Side-chain swaps in a minibinder against a Klebsiella fimbrial biogenesis chaperone

The target chaperone: MTVSNTNKGIPVLIQSWVDEGENSKAKAPFMITPPLFRLEPGQDNTLRAVFTGANLAQDRESLFWLNIKTIPSVKKNEVQENTLQLAIKKRLKFIYRPSAVKGLPEENADKLVWKKIGNQIQVTNPTPFYMNFSVITVGGKTFKPTLPEQTYVAPATERLFTIPAGAVGNTISWKIINDYGTSGKEFHSKY

The starting 63-residue binder: MKIVKLKNVLAGQKVKVKILLPTHELIEVEPIYKPAKPGDPDTIDVEIKVDDDANVDVTQTPN

In silico complex, binder last:
């Protein structure tokens, strides 16, 4: 993965790591190289992930998070007026797929099962893949996630979603983000 | 585009803007205000432009 400094006239520090999520920042079995480096304006650098060894499930995908923190710096010897700087951290899904898991998420997205439970919709994912939703439409209304965990359903588990206000009828449709980060075909069901 | 407005950001105040993109990328923005000299304002206002389809959560705590 390539990172670039597109900021005009200022260098930045880039700090990168993989973790297990917001509530657990320890012990992901991947190290990012280089973990910390300086980028001058207009420079690029490449991040590489290195597996550091662990017992990961071999019959299903595992989810981690890649963090890329950008910290602007002030050039040495400048007379500094008051400043406003923006520290930016990007968090991206980082998915480990064992070689024993065959096929692609989008080839299995039709296997999701949807069920109404009160004012919620339960999705059951019987597959070994993380199902990352680019869109979910319930009764003609698009579900709008506000938290990262609302964007997917893990392998061999289920998740509840609140039915959007104004949804009518019993239709549901969904699209999956593929391995290339793009949205594929639309799937349909009733609940 | 929509604009997220942060009022009265103090030096050293913990302010975090969380932006969830449709690509599932989470962007966390922390403004850092540094006054340079006595007499500079105690606070500043900050505006952040985000895509209309992004979901935004703001945490601004007093110092």
């Amino acid at each position: 993965m390539t990172v670039s400094n597109t900021n005009k006239g200022i260098p930045v520090l880039i700090q990168s790591w993989v973790d297990e999520g917001e509530n657990s920042k320890a012990k992901a079995p991947f190290m990012i190289t280089p973990p910390l480096f300086r980028l001058e304006p207009g420079q690029d650098n490449t991040l590489r992930a290195v597996f550091t060894g662990a017992n990961l499930a071999q019959d299903r995908e595992s989810l981690f998070w890649l963090n890329i923190k950008t910290i602007p710096s002030v050039k040495k010897n400048e007379v500094q007026e008051n400043t406003l700087q923006l520290a930016i951290k990007k968090r991206l899904k980082f998915i480990y797929r064992p070689s024993a898991v065959k096929g692609l998420p989008e080839e299995n997205a039709d296997k999701l099962v949807w069920k109404k439970i009160g004012n919620q919709i339960q999705v059951t994912n019987p597959t070994p893949f993380y199902m990352n939703f680019s869109v979910i439409t319930v009764g003609g209304k698009t579900f709008k996630p506000t938290l990262p965990e609302q964007t997917y359903v893990a392998p061999a588990t289920e998740r509840l979603f609140t039915i959007p206000a104004g949804a009518v009828g019993n239709t549901i449709s969904w699209k999956i983000i593929n391995d290339y980060g793009t949205s594929g075909k639309e799937f349909h069901s009733k609940y | 585009m929509k604009i997220v407005k942060l009022k009265n950001v103090l030096a050293g105040q913990k302010v975090k803007v969380k932006i969830l993109l449709p690509t599932h990328e989470l962007i966390e923005v922390e403004p850092i205000y540094k006054p340079a000299k006595p007499g500079d304002p105690d606070t500043i206002d900050v505006e952040i432009k985000v895509d209309d389809d992004a979901n935004v959560d703001v945490t601004q705590t007093p110092n």

The site is an exposed strand of the target. Binder strand 3 pairs with it through backbone hydrogen bonds to target T83, Q85, A87, K89 and R91, while binder L20 rests on a loop at target P145 and L147. All structures and outcomes here are computed predictions, and none comes from an experiment.

Each mutant is built on, and compared with, the reference, meaning the best design so far. Residues belong to the binder unless marked as the target's.

1. Q: What does P35->K + Q60->W do?

A: It is predicted to weaken binding greatly. Loop residue P35 only grazes target N82, and Q60, on strand 5, has no lasting partner. The mutant cannot be placed reliably, and these sparse contacts do not explain why.

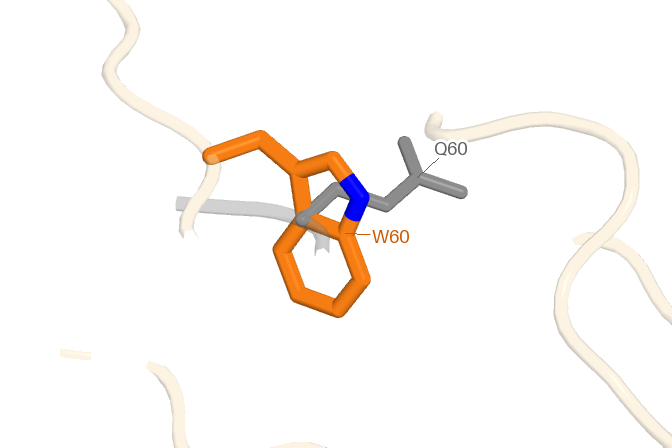
Q60->W overlaid on the reference pose, with the old side chain gray, the new one orange, and no target residue (blue in close-ups) near enough to draw. The close-ups each come from a single predicted structure, whose polar contacts are dashed; the discussion ignores those that don't recur across predictions.

2. Q: How does L26->E + P31->F, both on strand 3, fare?

A: It is predicted to be deleterious. L26 lies against target R91 and pairs with its backbone, while P31 brushes target L84, Q85 and L86. The new pose is uncertain, and neither swap can be singled out.

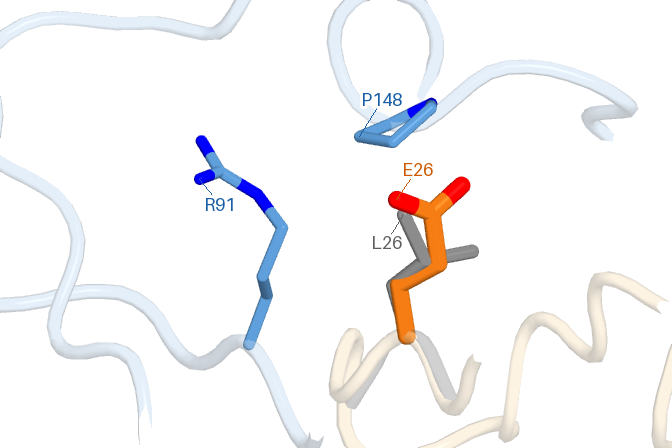
L26->E beside target R91 and P148.

3. Q: What about P31->G + D40->S?

A: This is predicted to weaken binding. Loop residue D40 leans on target N82 in the reference. No dependable pose emerges, but serine may lose that contact, and glycine may loosen the strand.

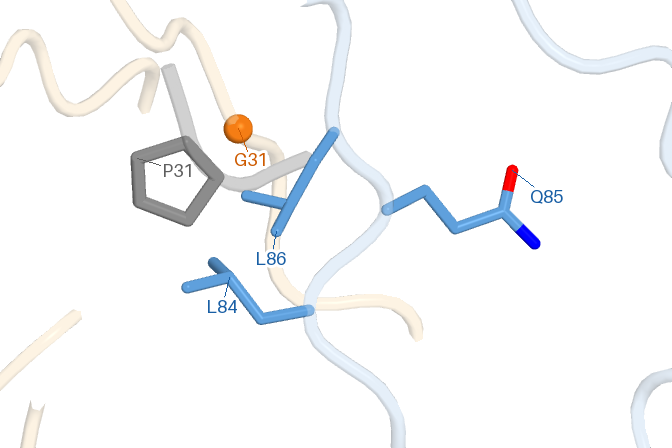
P31->G with target L84, Q85 and L86.

4. Q: What happens with L26->E + Q60->W?

A: It is predicted to be beneficial and becomes the reference. E26 keeps the backbone bond to target R91 but gives up leucine's packing and sits near the like-charged target E22. W60 finds no steady partner, while N55 gains a hydrogen bond to the backbone of target T146. These contacts hardly explain the gain, and both swaps have lost in other pairings, so context seems to matter.

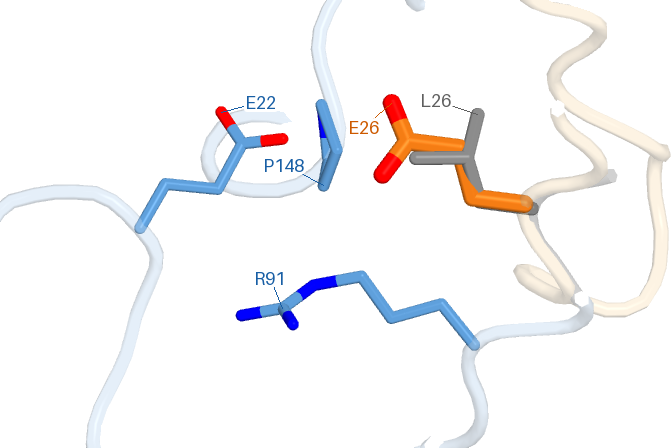
L26->E among target E22, R91 and P148.

5. Q: With E26 and W60 carried forward, what does L20->V + E28->R do?

A: It is predicted to be deleterious. L20, on strand 2, covers target P145 through P148, and E28, on strand 3, pairs with target K89. The mutant's placement is unclear, but valine may fall short of the loop, or arginine may repel the lysine.

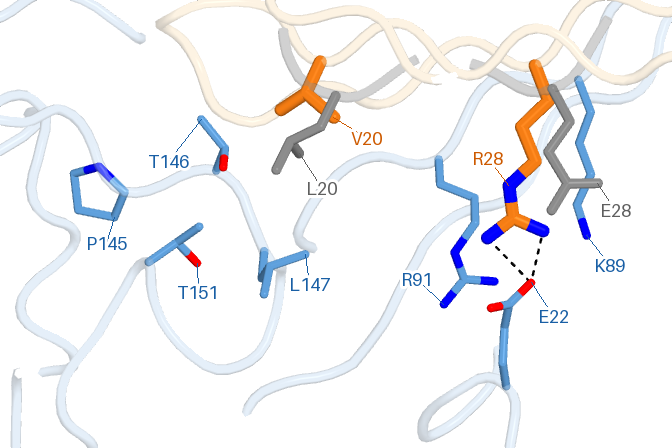
L20->V + E28->R near target E22, K89, R91 and P145 to L147.

6. Q: And H24->N + Y33->L, toward opposite ends of strand 3?

A: The pair is predicted to be strongly deleterious. H24 hydrogen-bonds to target K93 and the backbone of target F133, and nestles against target N132, T151 and I177. Y33 touches target N82. No reliable pose results, perhaps because asparagine cannot fill the ring's space.

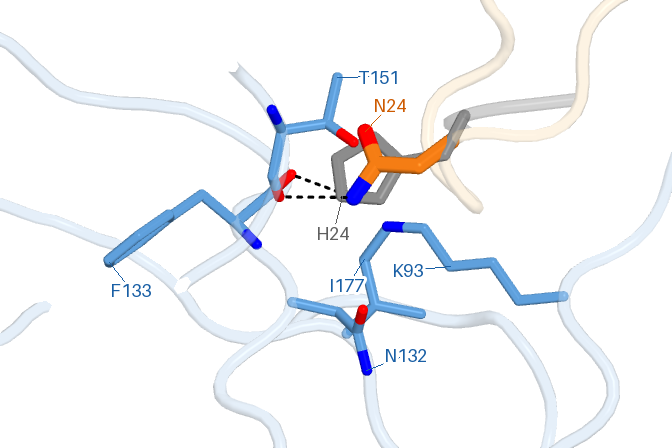
H24->N amid target K93, N132, F133, T151 and I177.

7. Q: What follows from E26->D + Y33->L?

A: Binding is predicted to weaken sharply. Leucine replaces the ring beside target N82, and aspartate, generally a poor strand former, may disturb pairing with target R91. Without a trustworthy pose, this remains conjecture.

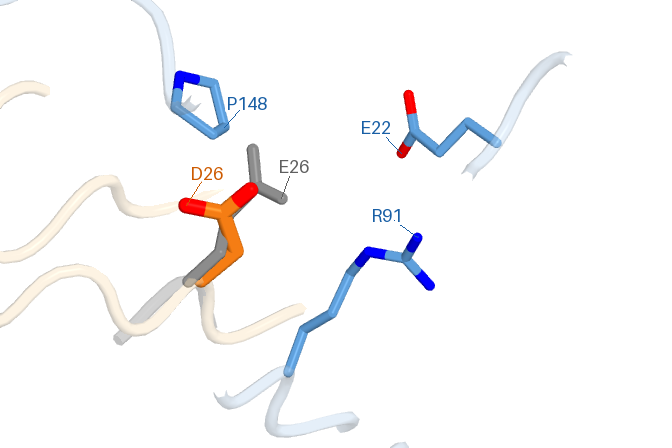
E26->D overlaid on the reference pose, with target E22, R91 and P148.

8. Q: Suppose two strand 3 acids go, in E28->Y + E30->I?

A: That is predicted to be deleterious. Both backbone bonds survive. Y28 hydrogen-bonds to target E22, relieving a meeting of like charges, and lies against target K89 and R91, while I30 adds packing with target A87. L20 loses target P148, but otherwise the contacts look favorable and leave the result unexplained.

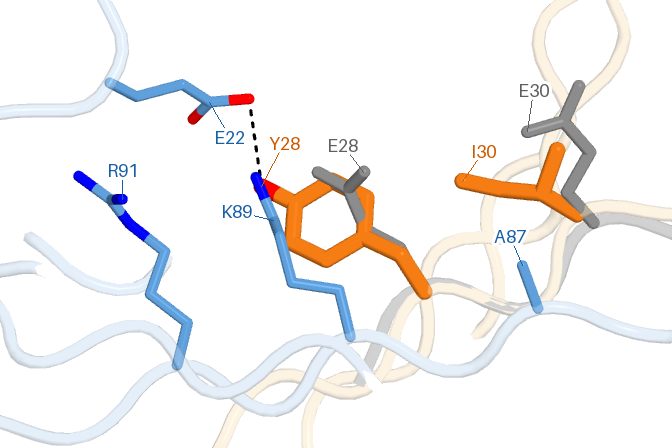
E28->Y + E30->I with target E22, A87, K89 and R91.

9. Q: How does Y33->L + P41->H compare?

A: It is predicted to weaken binding. Y33 rests on target N82, which loop residue P41 only skims, and the mutant has no clear placement. Every mutant carrying L33 has lost, which suggests the ring matters, although that swap is never made alone.

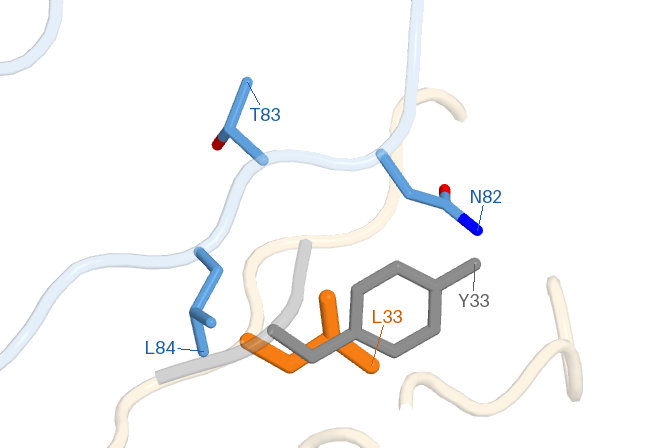
Y33->L beside target N82, T83 and L84.

10. Q: What of E28->R + E30->A?

A: It is predicted to be highly deleterious. The glutamates pair through their backbones with target K89 and A87. The new contacts are uncertain, but a more positive strand may suit target K89 and R91 poorly.

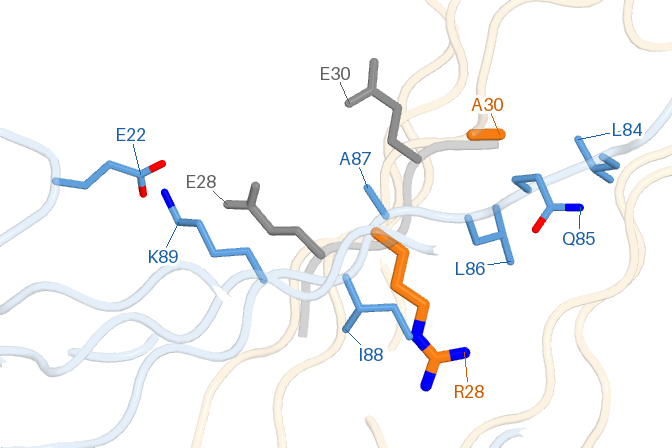
E28->R + E30->A facing target E22 and L84 to K89.

11. Q: Where does Q13->K + H24->G lead?

A: It is predicted to weaken binding severely. Q13 sits in a loop without steady target contact, whereas glycine removes the whole side chain lodged by target K93 and F133. No convincing pose remains, and losing histidine is the likelier cause.

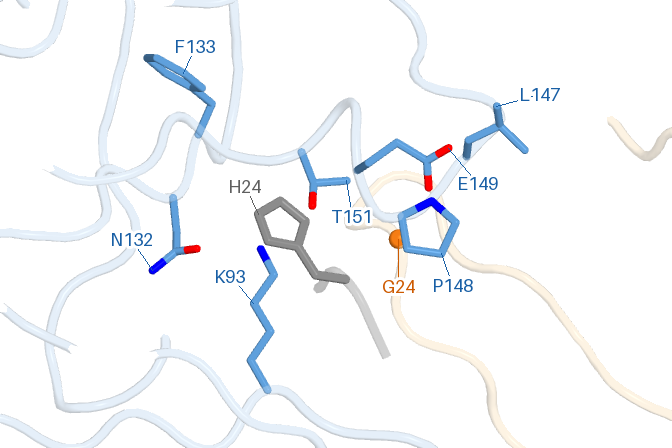
H24->G overlaid on the reference pose, near target K93, N132, F133 and T151.

12. Q: What do the loop swaps T23->N + P35->K do?

A: They are predicted to be strongly deleterious. T23 and P35 only graze target I177 and N82, respectively, and the mutant's pose is unresolved. Contacts explain little, though both mutants with K35 fare badly, so proline may help shape its loop.

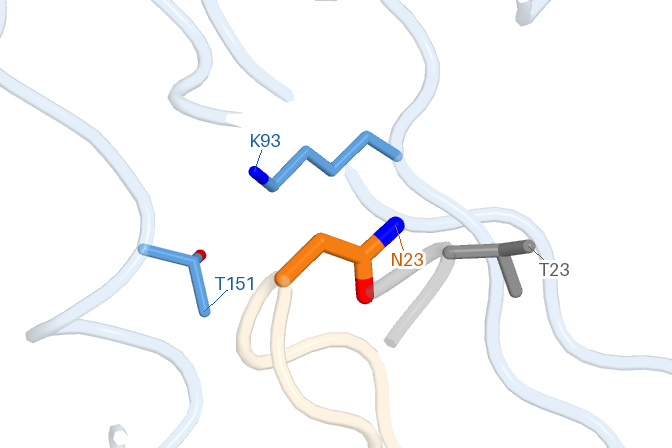
T23->N overlaid on the reference pose, with target K93 and T151.

13. Q: What about P31->F + T59->K?

A: It is predicted to strengthen binding greatly and becomes the reference. F31 settles on target L84 and L86, which proline hardly reached, while V46 and V29 lose their contacts there. K59, on strand 5, has no steady partner. Elsewhere, I27 meets target K90, K34 meets target Q85, and the A36 backbone bonds to target N82. Covering the leucines with a nonpolar ring plausibly helps, but F31 also appears in mutant 2, so any benefit may depend on W60 or K59.

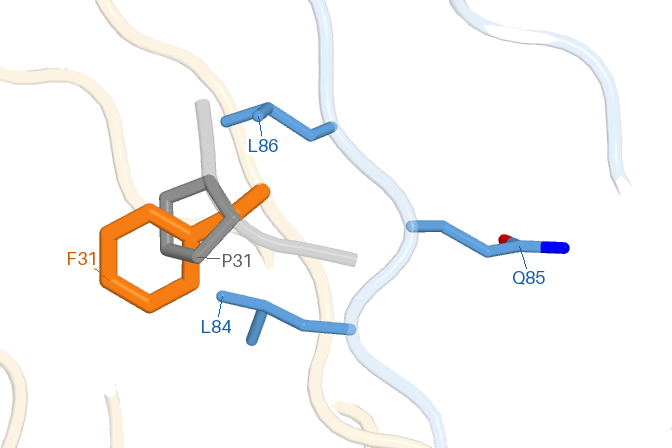
P31->F beside target L84, Q85 and L86.

14. Q: With F31 and K59 carried forward too, how does E25->Q + F31->Y fare?

A: It is predicted to be very deleterious. E25, on strand 3, lies against target L92, and F31 against target L84 and L86. The mutant cannot be positioned with confidence. A hydroxyl may be unwelcome among leucines, or the lost charge may matter.

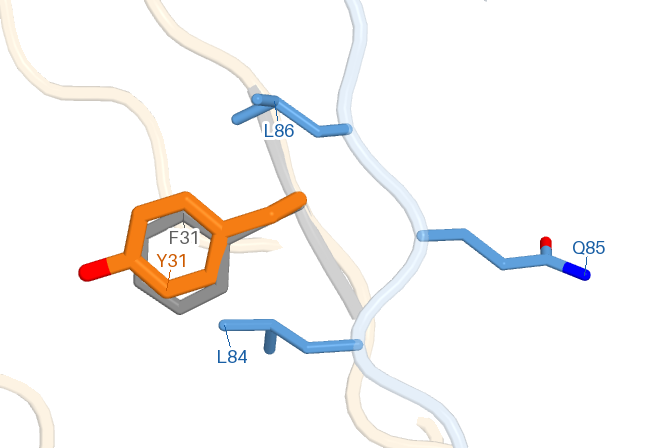
F31->Y with target L84, Q85 and L86.

15. Q: What comes of I32->S + D40->Q?

A: Binding is predicted to weaken markedly. S32, on strand 3, keeps the backbone bond to target Q85 and adds a side-chain bond, while Q40 keeps the packing on target N82 and hydrogen-bonds to it. However, A54 loses target K90, and E26 loses target P148. The new bonds, which compete with water, may not repay those losses.

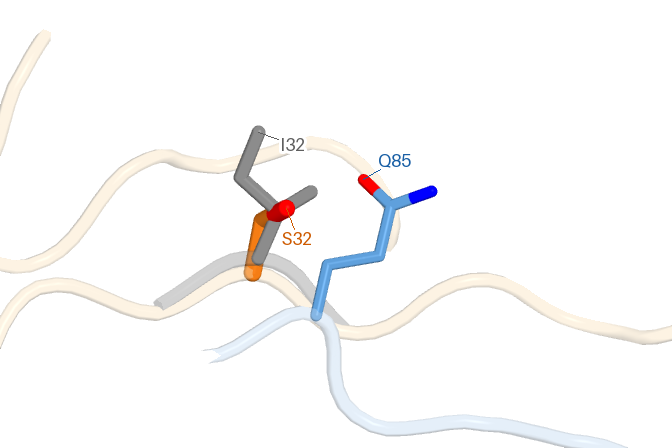
I32->S beside target Q85.

16. Q: And L20->F + D40->K?

A: This is predicted to be strongly deleterious. L20 spans target P145 through P148, but F20 reaches only target P148, and K40 scarcely meets target N82. I27 and A54 also lose target K90. The rigid ring may fit the loop poorly, though the charge reversal could contribute.

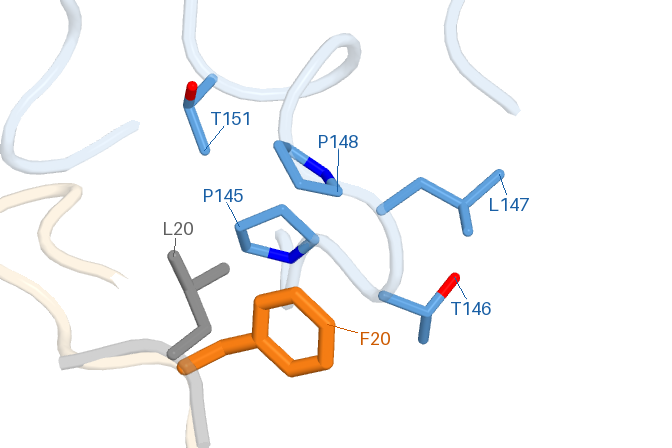
L20->F near target P145 to P148 and T151.

The best design overall is mutant 13, carrying L26->E + P31->F + T59->K + Q60->W, and it is predicted to bind far better than the start.

Its sequence: MKIVKLKNVLAGQKVKVKILLPTHEEIEVEFIYKPAKPGDPDTIDVEIKVDDDANVDVKWTPN

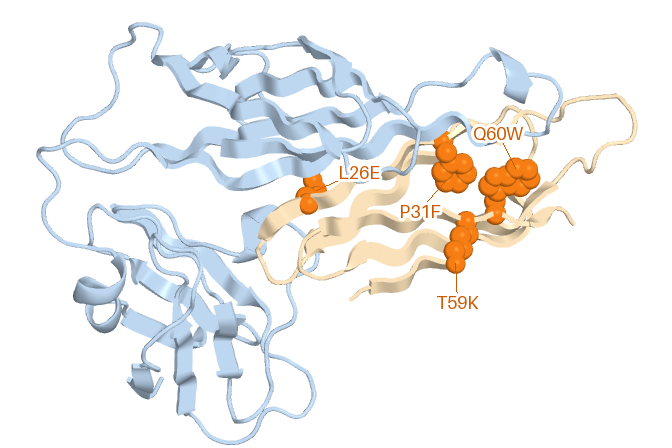
The final complex, with the target pale blue, the binder pale orange, and side chains that differ from the start as orange spheres.

What does this target want? The predictions favor a strand whose backbone, at positions 26, 28, 30, 32 and 34, pairs with the target's from R91 to T83. At one end, they favor histidine at 24, bonding to target K93 and F133, and leucine at 20, across target P145 to P148. Toward the other, they favor phenylalanine at 31 over target L84 and L86, with Y33 and D40 against target N82. F31 is favored in the company of K59 and W60, and in the final model W60 lies on target N82 to L84, while A54, V56 and V58 cover target K90, I88 and L86.

The predictions disfavor mutants that shrink H24, resize L20, replace Y33, P35 or D40, put arginine at 28, or add a hydroxyl at 31. Because the swaps come in pairs, each of these preferences is an inference. Extra side-chain hydrogen bonds alone are no guarantee of stronger predicted binding.